The target was a DUF1330 domain-containing protein from Deinococcus, possibly a single domain of it: MPAYIIVNTRVSDPTRIQEYRDLAQQSVHQYGGRYLVRGGPMLMLEGEYHPERLVVLEFDSLERIREWYASEAYQKAKAARDGIAQFDMIAVEGLDVPL

The starting design was a 94-residue minibinder: SLELIKLFIRNAYFSSEEVKKILKENGVNLTPDEAMYLRGHIENVADEIPVEKVKSEDDLIKFVKLIAKRRGVSEKDIELLVIFTRGYLEKLAQ

Predicted structure:
């Protein structure tokens, strides 16, 4: 089952985020993930959910996401954003075949 | 300076509040939703700028317009991207 990460990111110091960006992208690719959405324009259609900037990642499974998140590669990236960004991150299982 | 231009290109993680503020300081009032929409275009455009080819603010503005047009950004929103880019660099130079 494909699985997705949906991240709302708030960067408090954009002058210092490049290291996170580079390390995170590297770790995602190392674990077979791919970026589907990366900070693109958003239309607020309805409701109270008001994310600042969305990233959507696709991985082969929830288990791959669990392995990636716990990996030394991603944890090094996560450390690089300490104190300069806030992330609301969830992982969710997708459909085998889109409807 | 070239260093400020490189910083703009590499770290285009501007909040929608920053976008709104800089545009307001330059005579353009956006709603929060409009600022959020424009913010996403700023990031997408900045990601495609060939940093090694940008040697001045004028070069930066030319690439912003070229890339935004190629991506199908409206002429109105291209104008806003240019205003934001100039306003942001002016603020950093202070």
């Amino acid at each position: 089952m494909p699985a997705y990460i949906i991240v709302n990111t708030r960067v408090s110091d954009p002058t210092r985020i490049q290291e996170y960006r580079d390390l995170a992208q590297q770790s995602v690719h190392q674990y077979g993930g791919r970026y589907l959405v990366r900070g693109g324009p958003m239309l607020m259609l309805e409701g109270e959910y008001h994310p600042e900037r969305l990233v959507v990642l696709e991985f082969d499974s929830l288990e791959r996401i669990r392995e990636w998140y716990a990996s030394e590669a991603y944890q090094k990236a996560k450390a690089a954003r300490d104190g300069i960004a806030q992330f609301d991150m969830i992982a969710v299982e997708g459909l085998d075949v889109p409807l | 300076s070239l260093e400020l231009i490189k910083l703009f290109i590499r770290n285009a993680y501007f909040s929608s509040e920053e976008v709104k503020k800089i545009l307001k300081e330059n005579g353009v009032n956006l709603t929060p939703d409009e600022a959020m929409y424009l913010r996403g275009h700023i990031e997408n455009v900045a990601d495609e700028i060939p940093v090694e080819k940008v040697k001045s603010e004028d070069d930066l503005i030319k690439f912003v317009k070229l890339i935004a047009k190629r991506r199908g950004v409206s002429e109105k929103d291209i104008e806003l991207l240019v205003i934001f880019t100039r306003g942001y660099l002016e603020k950093l130079a202070q």

The site on the target combined a loop and helix spanning P14 to R21, a loop from G39 to M44, another carrying P51 and E52, and the strand residues V11, R38 and R53. The binder met it mainly through its third helix and the stretch joining its first two helices. All structures and binding outcomes here came from computation, not experiment. Each trial mutated the working design, the best so far, and was compared with it. Residues belong to the binder unless marked as the target's.

Trial 1 made R10E in the first helix, where the arginine only grazed target Q18 and R21. The calculation showed no real preference. Glutamate stayed equally peripheral, which probably explains why reversing the charge mattered so little.

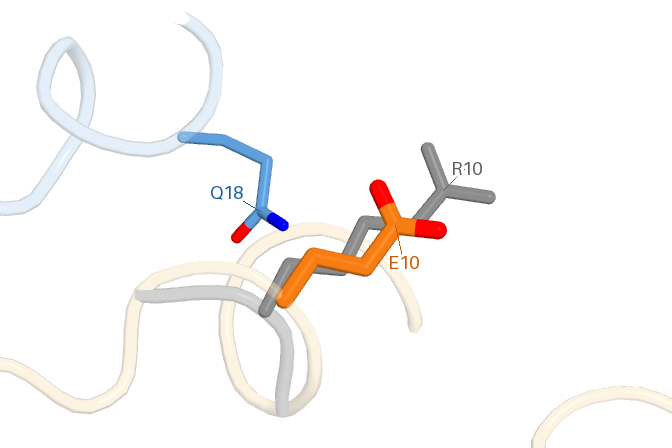
R10E beside target Q18, with the old side chain gray, the new one orange and the target's residues blue. Dashes in these pictures mark polar contacts in a single prediction; the text follows the consensus of the predictions, so the two can differ.

Trial 2 combined S16T+R39S+D47K. S16 hydrogen-bonded to target E52, R39 lay against target R53 and bonded to the target G39 backbone, and D47 formed a salt bridge with target R21. The variant scored far below the working design. K47 reached the target R38 backbone, but T16 hardly met the target, S39 lost steady contact, and L7 and N11 lost contacts too. The accumulated losses were the likely cause.

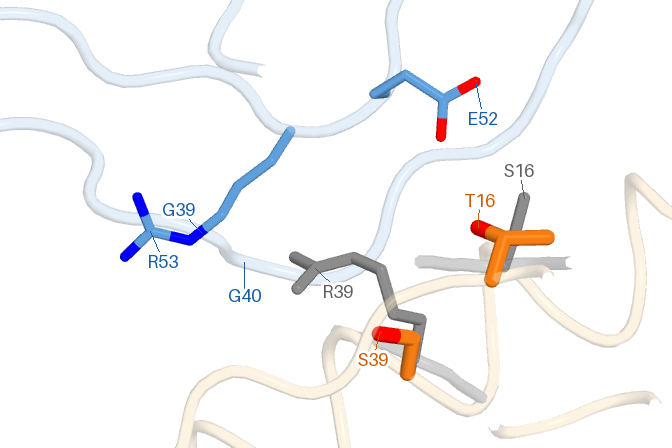
R39S and S16T with target G39, G40, E52 and R53.

Trial 3 tested R10A+G40D. R10 was peripheral, while G40, in the third helix, sat lightly against target G39, G40 and P41. The pair was strongly disfavored by the calculation, and no reliable complex emerged. Since position 10 had tolerated glutamate, the likelier problem was an aspartate crowding the target loop.

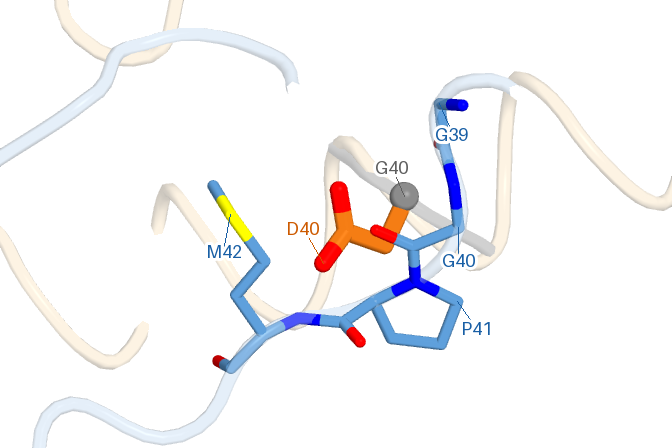
G40D laid onto the earlier design's pose, near target G39, G40, P41 and M42.

Trial 4 introduced R10Y+Y13V+Y37K. R10 touched little, but Y13 nestled among target V11, P14, I17, R21 and R53, and Y37 covered target P41 and L43. This was predicted to impair binding severely, leaving the binder's placement uncertain. Losing both aromatic surfaces at once may have been too costly.

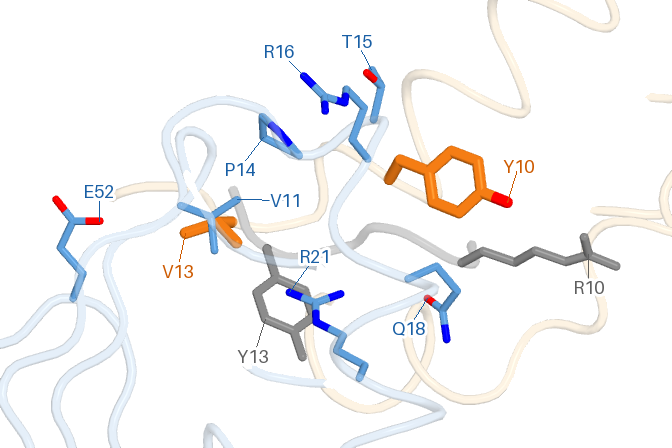
Y13V and R10Y with target V11, P14, T15, Q18, R21 and E52.

Trial 5 paired N11H+D47E. N11 rested on target P14 and T15 and bonded to the target Q18 backbone, while D47 paired with target R21. The variant scored level with the working design. H11 kept the packing without the hydrogen bond and E47 kept the salt bridge, so most of the chemistry survived.

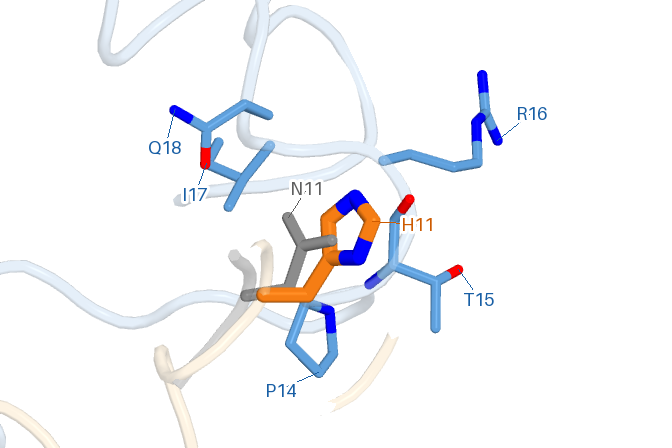
N11H beside the target stretch from P14 to Q18.

Trial 6 made S15N+D33N+G40L. S15 skimmed target E52, D33 touched target M44, and G40 faced the target's G39 to P41 loop. The result underperformed badly in silico and could not be placed with confidence. Both an acidic and a hydrophobic replacement of G40 had now accompanied large drops, suggesting a lack of room, although neither was tested alone.

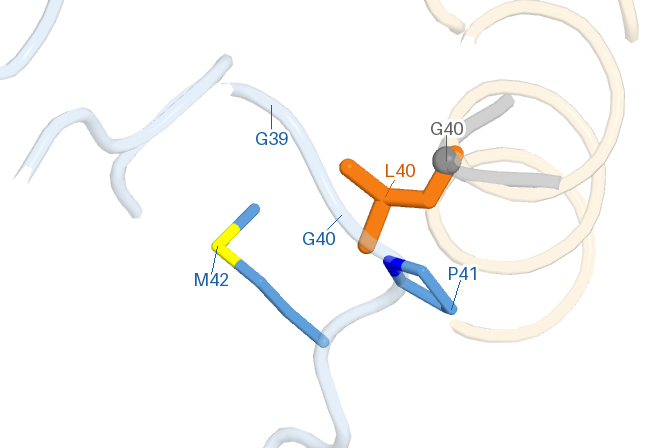
G40L laid onto the earlier design's pose, near target G39, G40, P41 and M42.

Trial 7 tried Y13Q+S15N+S16K, replacing the tyrosine between target I17, R21 and R53 and the serines near target E52. Predicted binding was essentially unchanged. Q13 kept those neighbors and hydrogen-bonded to target R21, N15 brushed target V11, and K16 made no lasting contact. Position 13 apparently did not need a ring, and its new bond may have offset the losses.

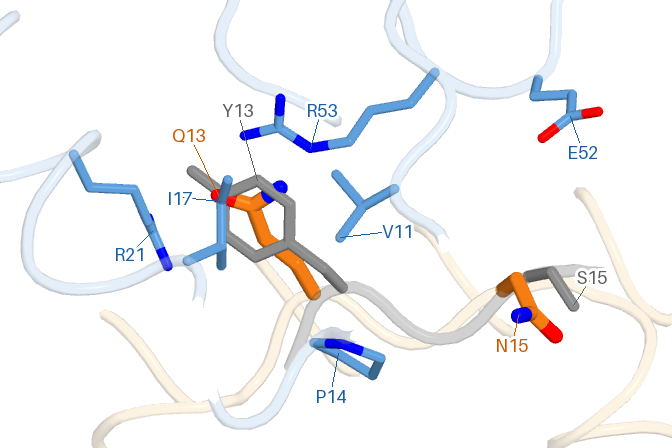
Y13Q and S15N with target V11, P14, I17, R21, E52 and R53.

Trial 8 combined F14N+R39E+E43A. F14 was marginal to target E52, whereas R39 and E43 both engaged target G39 and R53, with E43 forming a salt bridge to the latter. The calculation disfavored the variant by a wide margin. E39 and A43 both lost target R53, N14 only skimmed target P14, and L7 and N11 loosened. Removing the like-charge pairing of R39 with target R53 evidently did not make up for these losses.

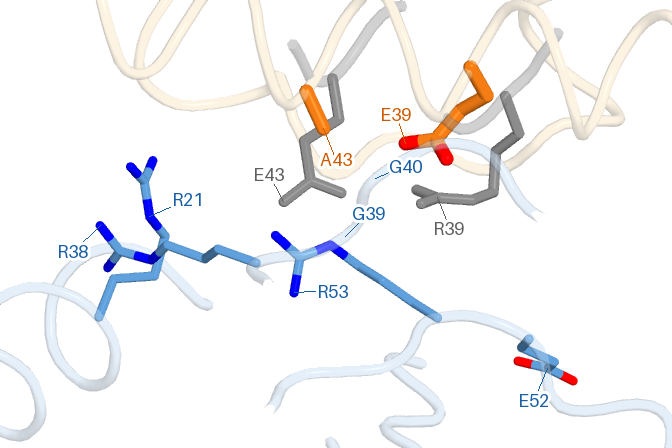
E43A and R39E with target R21, R38, G39, G40, E52 and R53.

Trial 9 introduced Y13E+S15P in the loop after the first helix. Y13 lay against target I17, R21 and R53, among others, and S15 was at the fringe of target E52. The pair outperformed the starting design in silico and became the working design. E13 still touched those residues and formed salt bridges with both arginines, while P15 rested on target P14. Charge complementarity and a stiffer loop could each have helped, but their shares could not be separated.

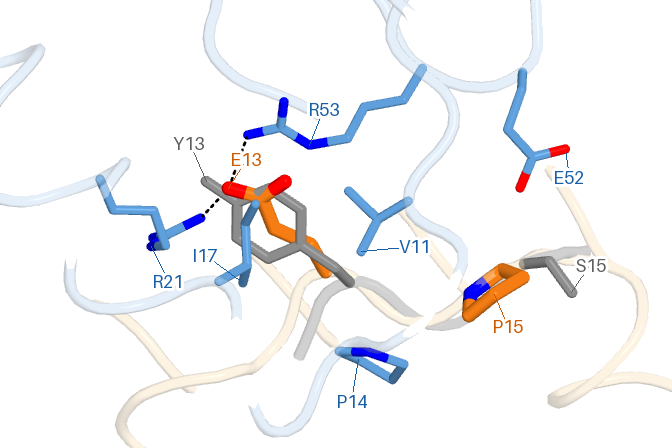
Y13E and S15P with target V11, P14, I17, R21, E52 and R53.

Trial 10 tested R10K+N11Q. R10 now leaned on target Q18, and N11 retained its contacts with target P14, T15 and Q18. Neither version was clearly favored. K10 drew back from target Q18 and Q11 kept only target P14, suggesting that the lost contacts contributed little.

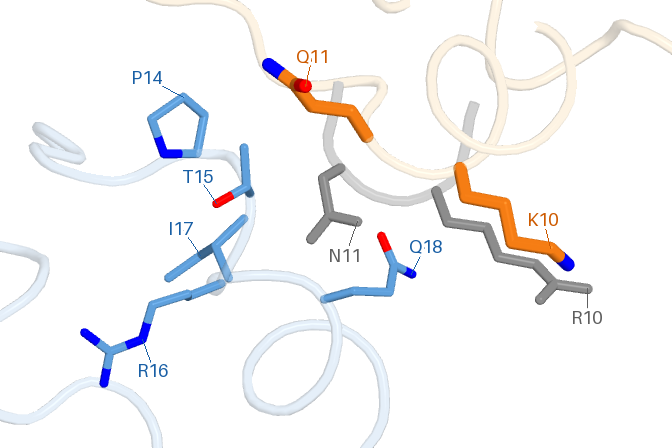
N11Q and R10K beside the target stretch from P14 to Q18.

Trial 11 made E13M+H41Y+D47M. E13 paired with target R21 and R53, H41 touched target P41, and D47 paired with target R21. The variant performed about as well as the working design in silico. M13 added target V11, Y41 stayed on target P41, and M47 met target R38. M36 also reached target E52, and N44 bonded to the target R38 backbone. These gains plausibly balanced the missing salt bridges.

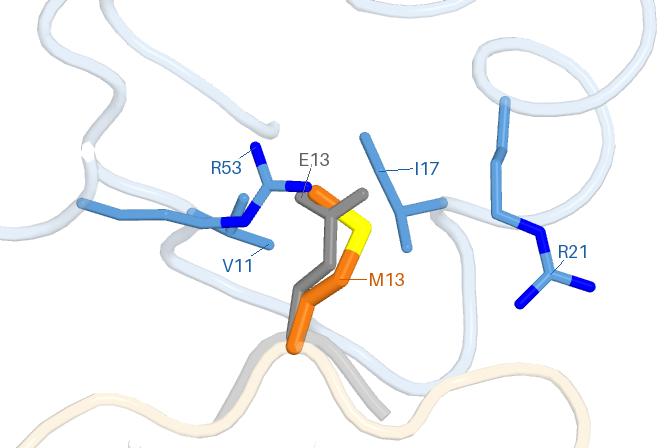
E13M with target V11, I17, R21 and R53.

Trial 12 combined R10H+E43R+Y88E. R10 touched target Q18, E43 now bridged target R21 and R53, and Y88, in the fifth helix, grazed target T15. A large loss of binding was predicted, with no dependable binding geometry. Placing an arginine between target arginines was the most obvious liability, though it was not isolated.

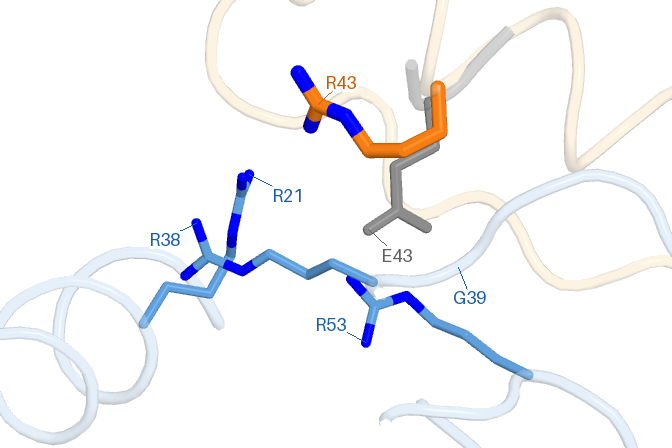
E43R with target R21, R38, G39 and R53.

Trial 13 tried E13M+M36S+E43D. Both glutamates paired with target R21 and R53, and M36 lay across target M42 and M44. The outcome was a near tie. M13 again reached target V11, and D43 kept the salt bridge to target R53, while S36 and D33 slipped away from the target methionines. New bonds from R10 to target R21 and from R39 to the target E52 backbone may have compensated.

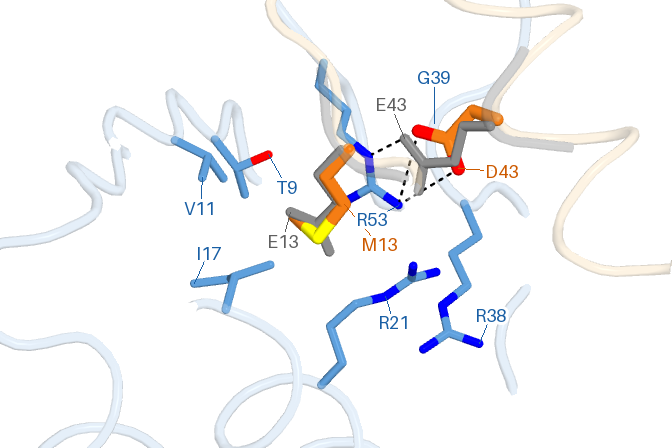
E13M and E43D with target V11, I17, R21, R38, G39 and R53.

Trial 14 paired D33Q+E43S, changing a contact with target M44 and the bridge between target R21 and R53. Predicted binding hardly moved. Q33 had no steady partner, but S43 hydrogen-bonded to target R53 and the target R38 backbone, and R10, N11 and R39 gained contacts. A small polar group could apparently stand in for the acid at position 43.

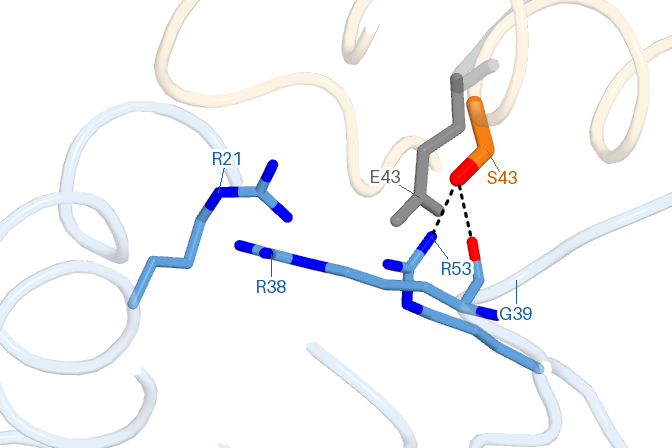
E43S with target R21, R38, G39 and R53.

Trial 15 introduced L7M+E13D+R39Q. L7 brushed target T15, E13 touched target I17 and paired with target R21 and R53, and R39 engaged target G39 and R53. The variant fell far below the working design in the calculation. M7 settled on target T15, but the shorter D13 lost target I17 and the salt bridge to target R53, and Q39 scarcely reached the target. E43 and D47 also lost their bridges to target R21. Every replacement of R39 had accompanied a large drop, which implicated it without proving it responsible.

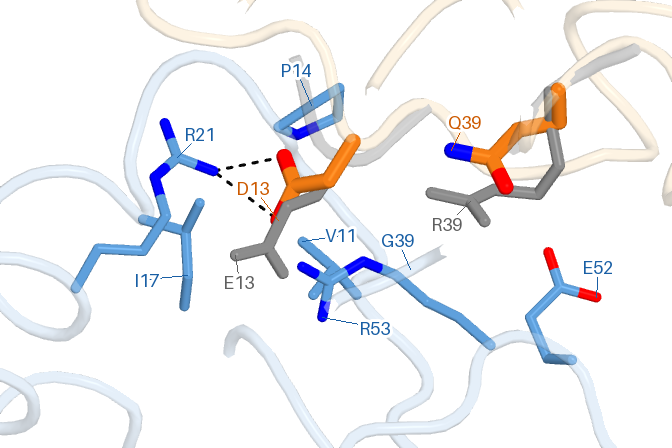
E13D and R39Q with target V11, P14, I17, R21, G39, E52 and R53.

Trial 16 made N44Q in the third helix, where asparagine only skirted target R38 to P41. It was predicted to improve binding and was carried forward. Q44 hydrogen-bonded to the backbones of target R38 and G39 and lay against target G40, while N11 gained contact with target I17. The extra methylene probably brought the amide within better reach of the exposed backbone, and here the credit belonged to a single mutation.

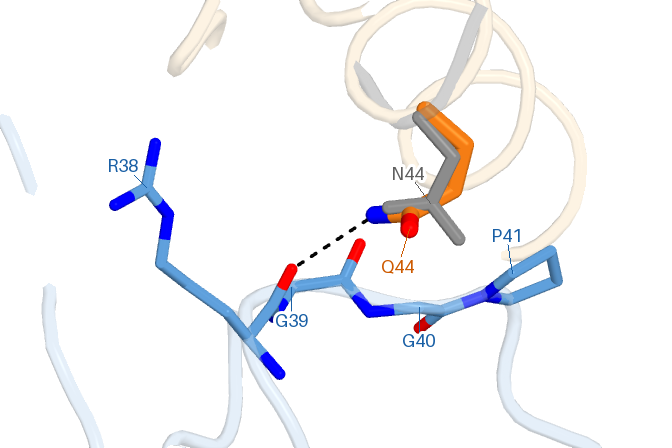
N44Q with target R38, G39, G40 and P41.

Trial 17 tested E13W+M36N. E13 touched target V11 and I17 and paired with the arginines beside them, while M36 covered target M42 and M44. The variant scored on a par with the working design. W13 extended to target Y20, N36 hydrogen-bonded to target E52, and R39 gained bonds to the target backbone. These seemed to offset the loss of the salt bridges, the methionine packing and some contacts from N11 and F14.

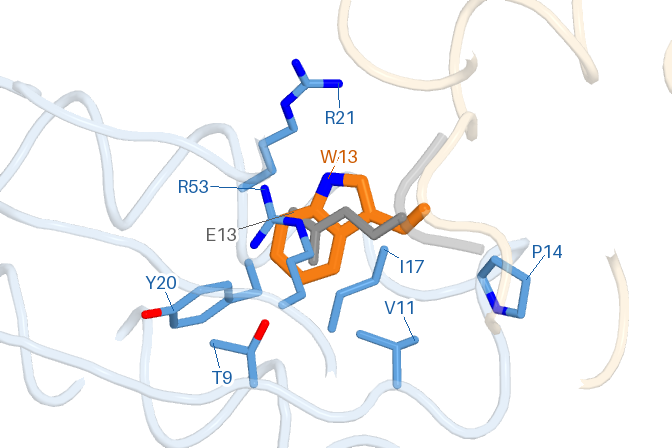
E13W with target V11, P14, I17, Y20, R21 and R53.

Trial 18 combined N11S+F14I+S16I. N11 touched target P14, T15, I17 and Q18, with backbone bonds to the last two. F14 rested on target P14, and S16 bonded to target E52. The calculation favored the variant, which became the working design. S11 kept only target P14 and T15, and I14 made little contact. I16 retained its backbone bond and laid its side chain against target E52, while R39 bonded to the target G39 backbone. With so much also lost, the contacts did not clearly explain the gain.

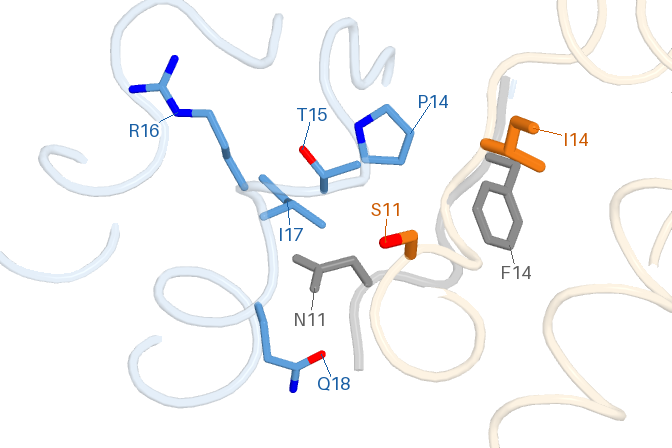
N11S and F14I beside the target stretch from P14 to Q18.

Trial 19 made M36S+E43M+D47Q. M36 covered target M42 and M44, E43 paired with target R21 and R53, and D47 with target R21. The variant heavily underperformed in silico, and its position on the target was unresolved. Earlier backgrounds had tolerated M36S and an uncharged position 47, so suspicion fell on the nonpolar M43, or on removing both acids together.

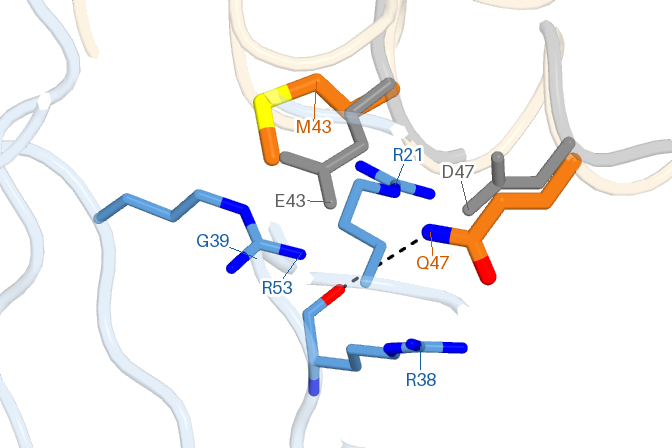
E43M and D47Q with target R21, R38, G39 and R53.

The best design overall came from trial 18 and carried N11S+Y13E+F14I+S15P+S16I+N44Q. It scored far above the start, with a confidently predicted interface: SLELIKLFIRSAEIPIEEVKKILKENGVNLTPDEAMYLRGHIEQVADEIPVEKVKSEDDLIKFVKLIAKRRGVSEKDIELLVIFTRGYLEKLAQ

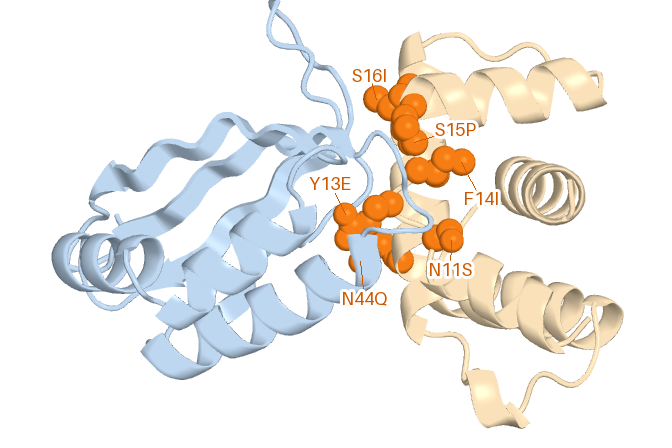
The final complex, with the target pale blue, the binder pale orange and the side chains that differ from the start shown as orange spheres.

The predictions favored a binder that engaged target R21 and R53 while fitting closely against the target's glycine-rich loop. Position 13 suited a side chain long enough to reach target I17 and both arginines: glutamate was retained, and glutamine, methionine and tryptophan were tolerated in combinations. Position 43 suited an acid or a small hydrogen-bonding residue. On the loop side, the predictions favored glutamine at 44 to bond with the target backbone, along with keeping glycine at 40 and arginine at 39, despite the latter's like-charged neighbor.

Around this core, the best design placed P15 against target P14, I16 against target E52, and Y37 over target P41 and L43. Positions 10, 11, 33, 36, 41 and 47 accepted some variation. The changes to avoid were any side chain at 40, replacement of R39, valine or aspartate at 13, and alanine, methionine or arginine at 43. Each appeared only alongside other mutations, so these cautions remained inferences from the computed results.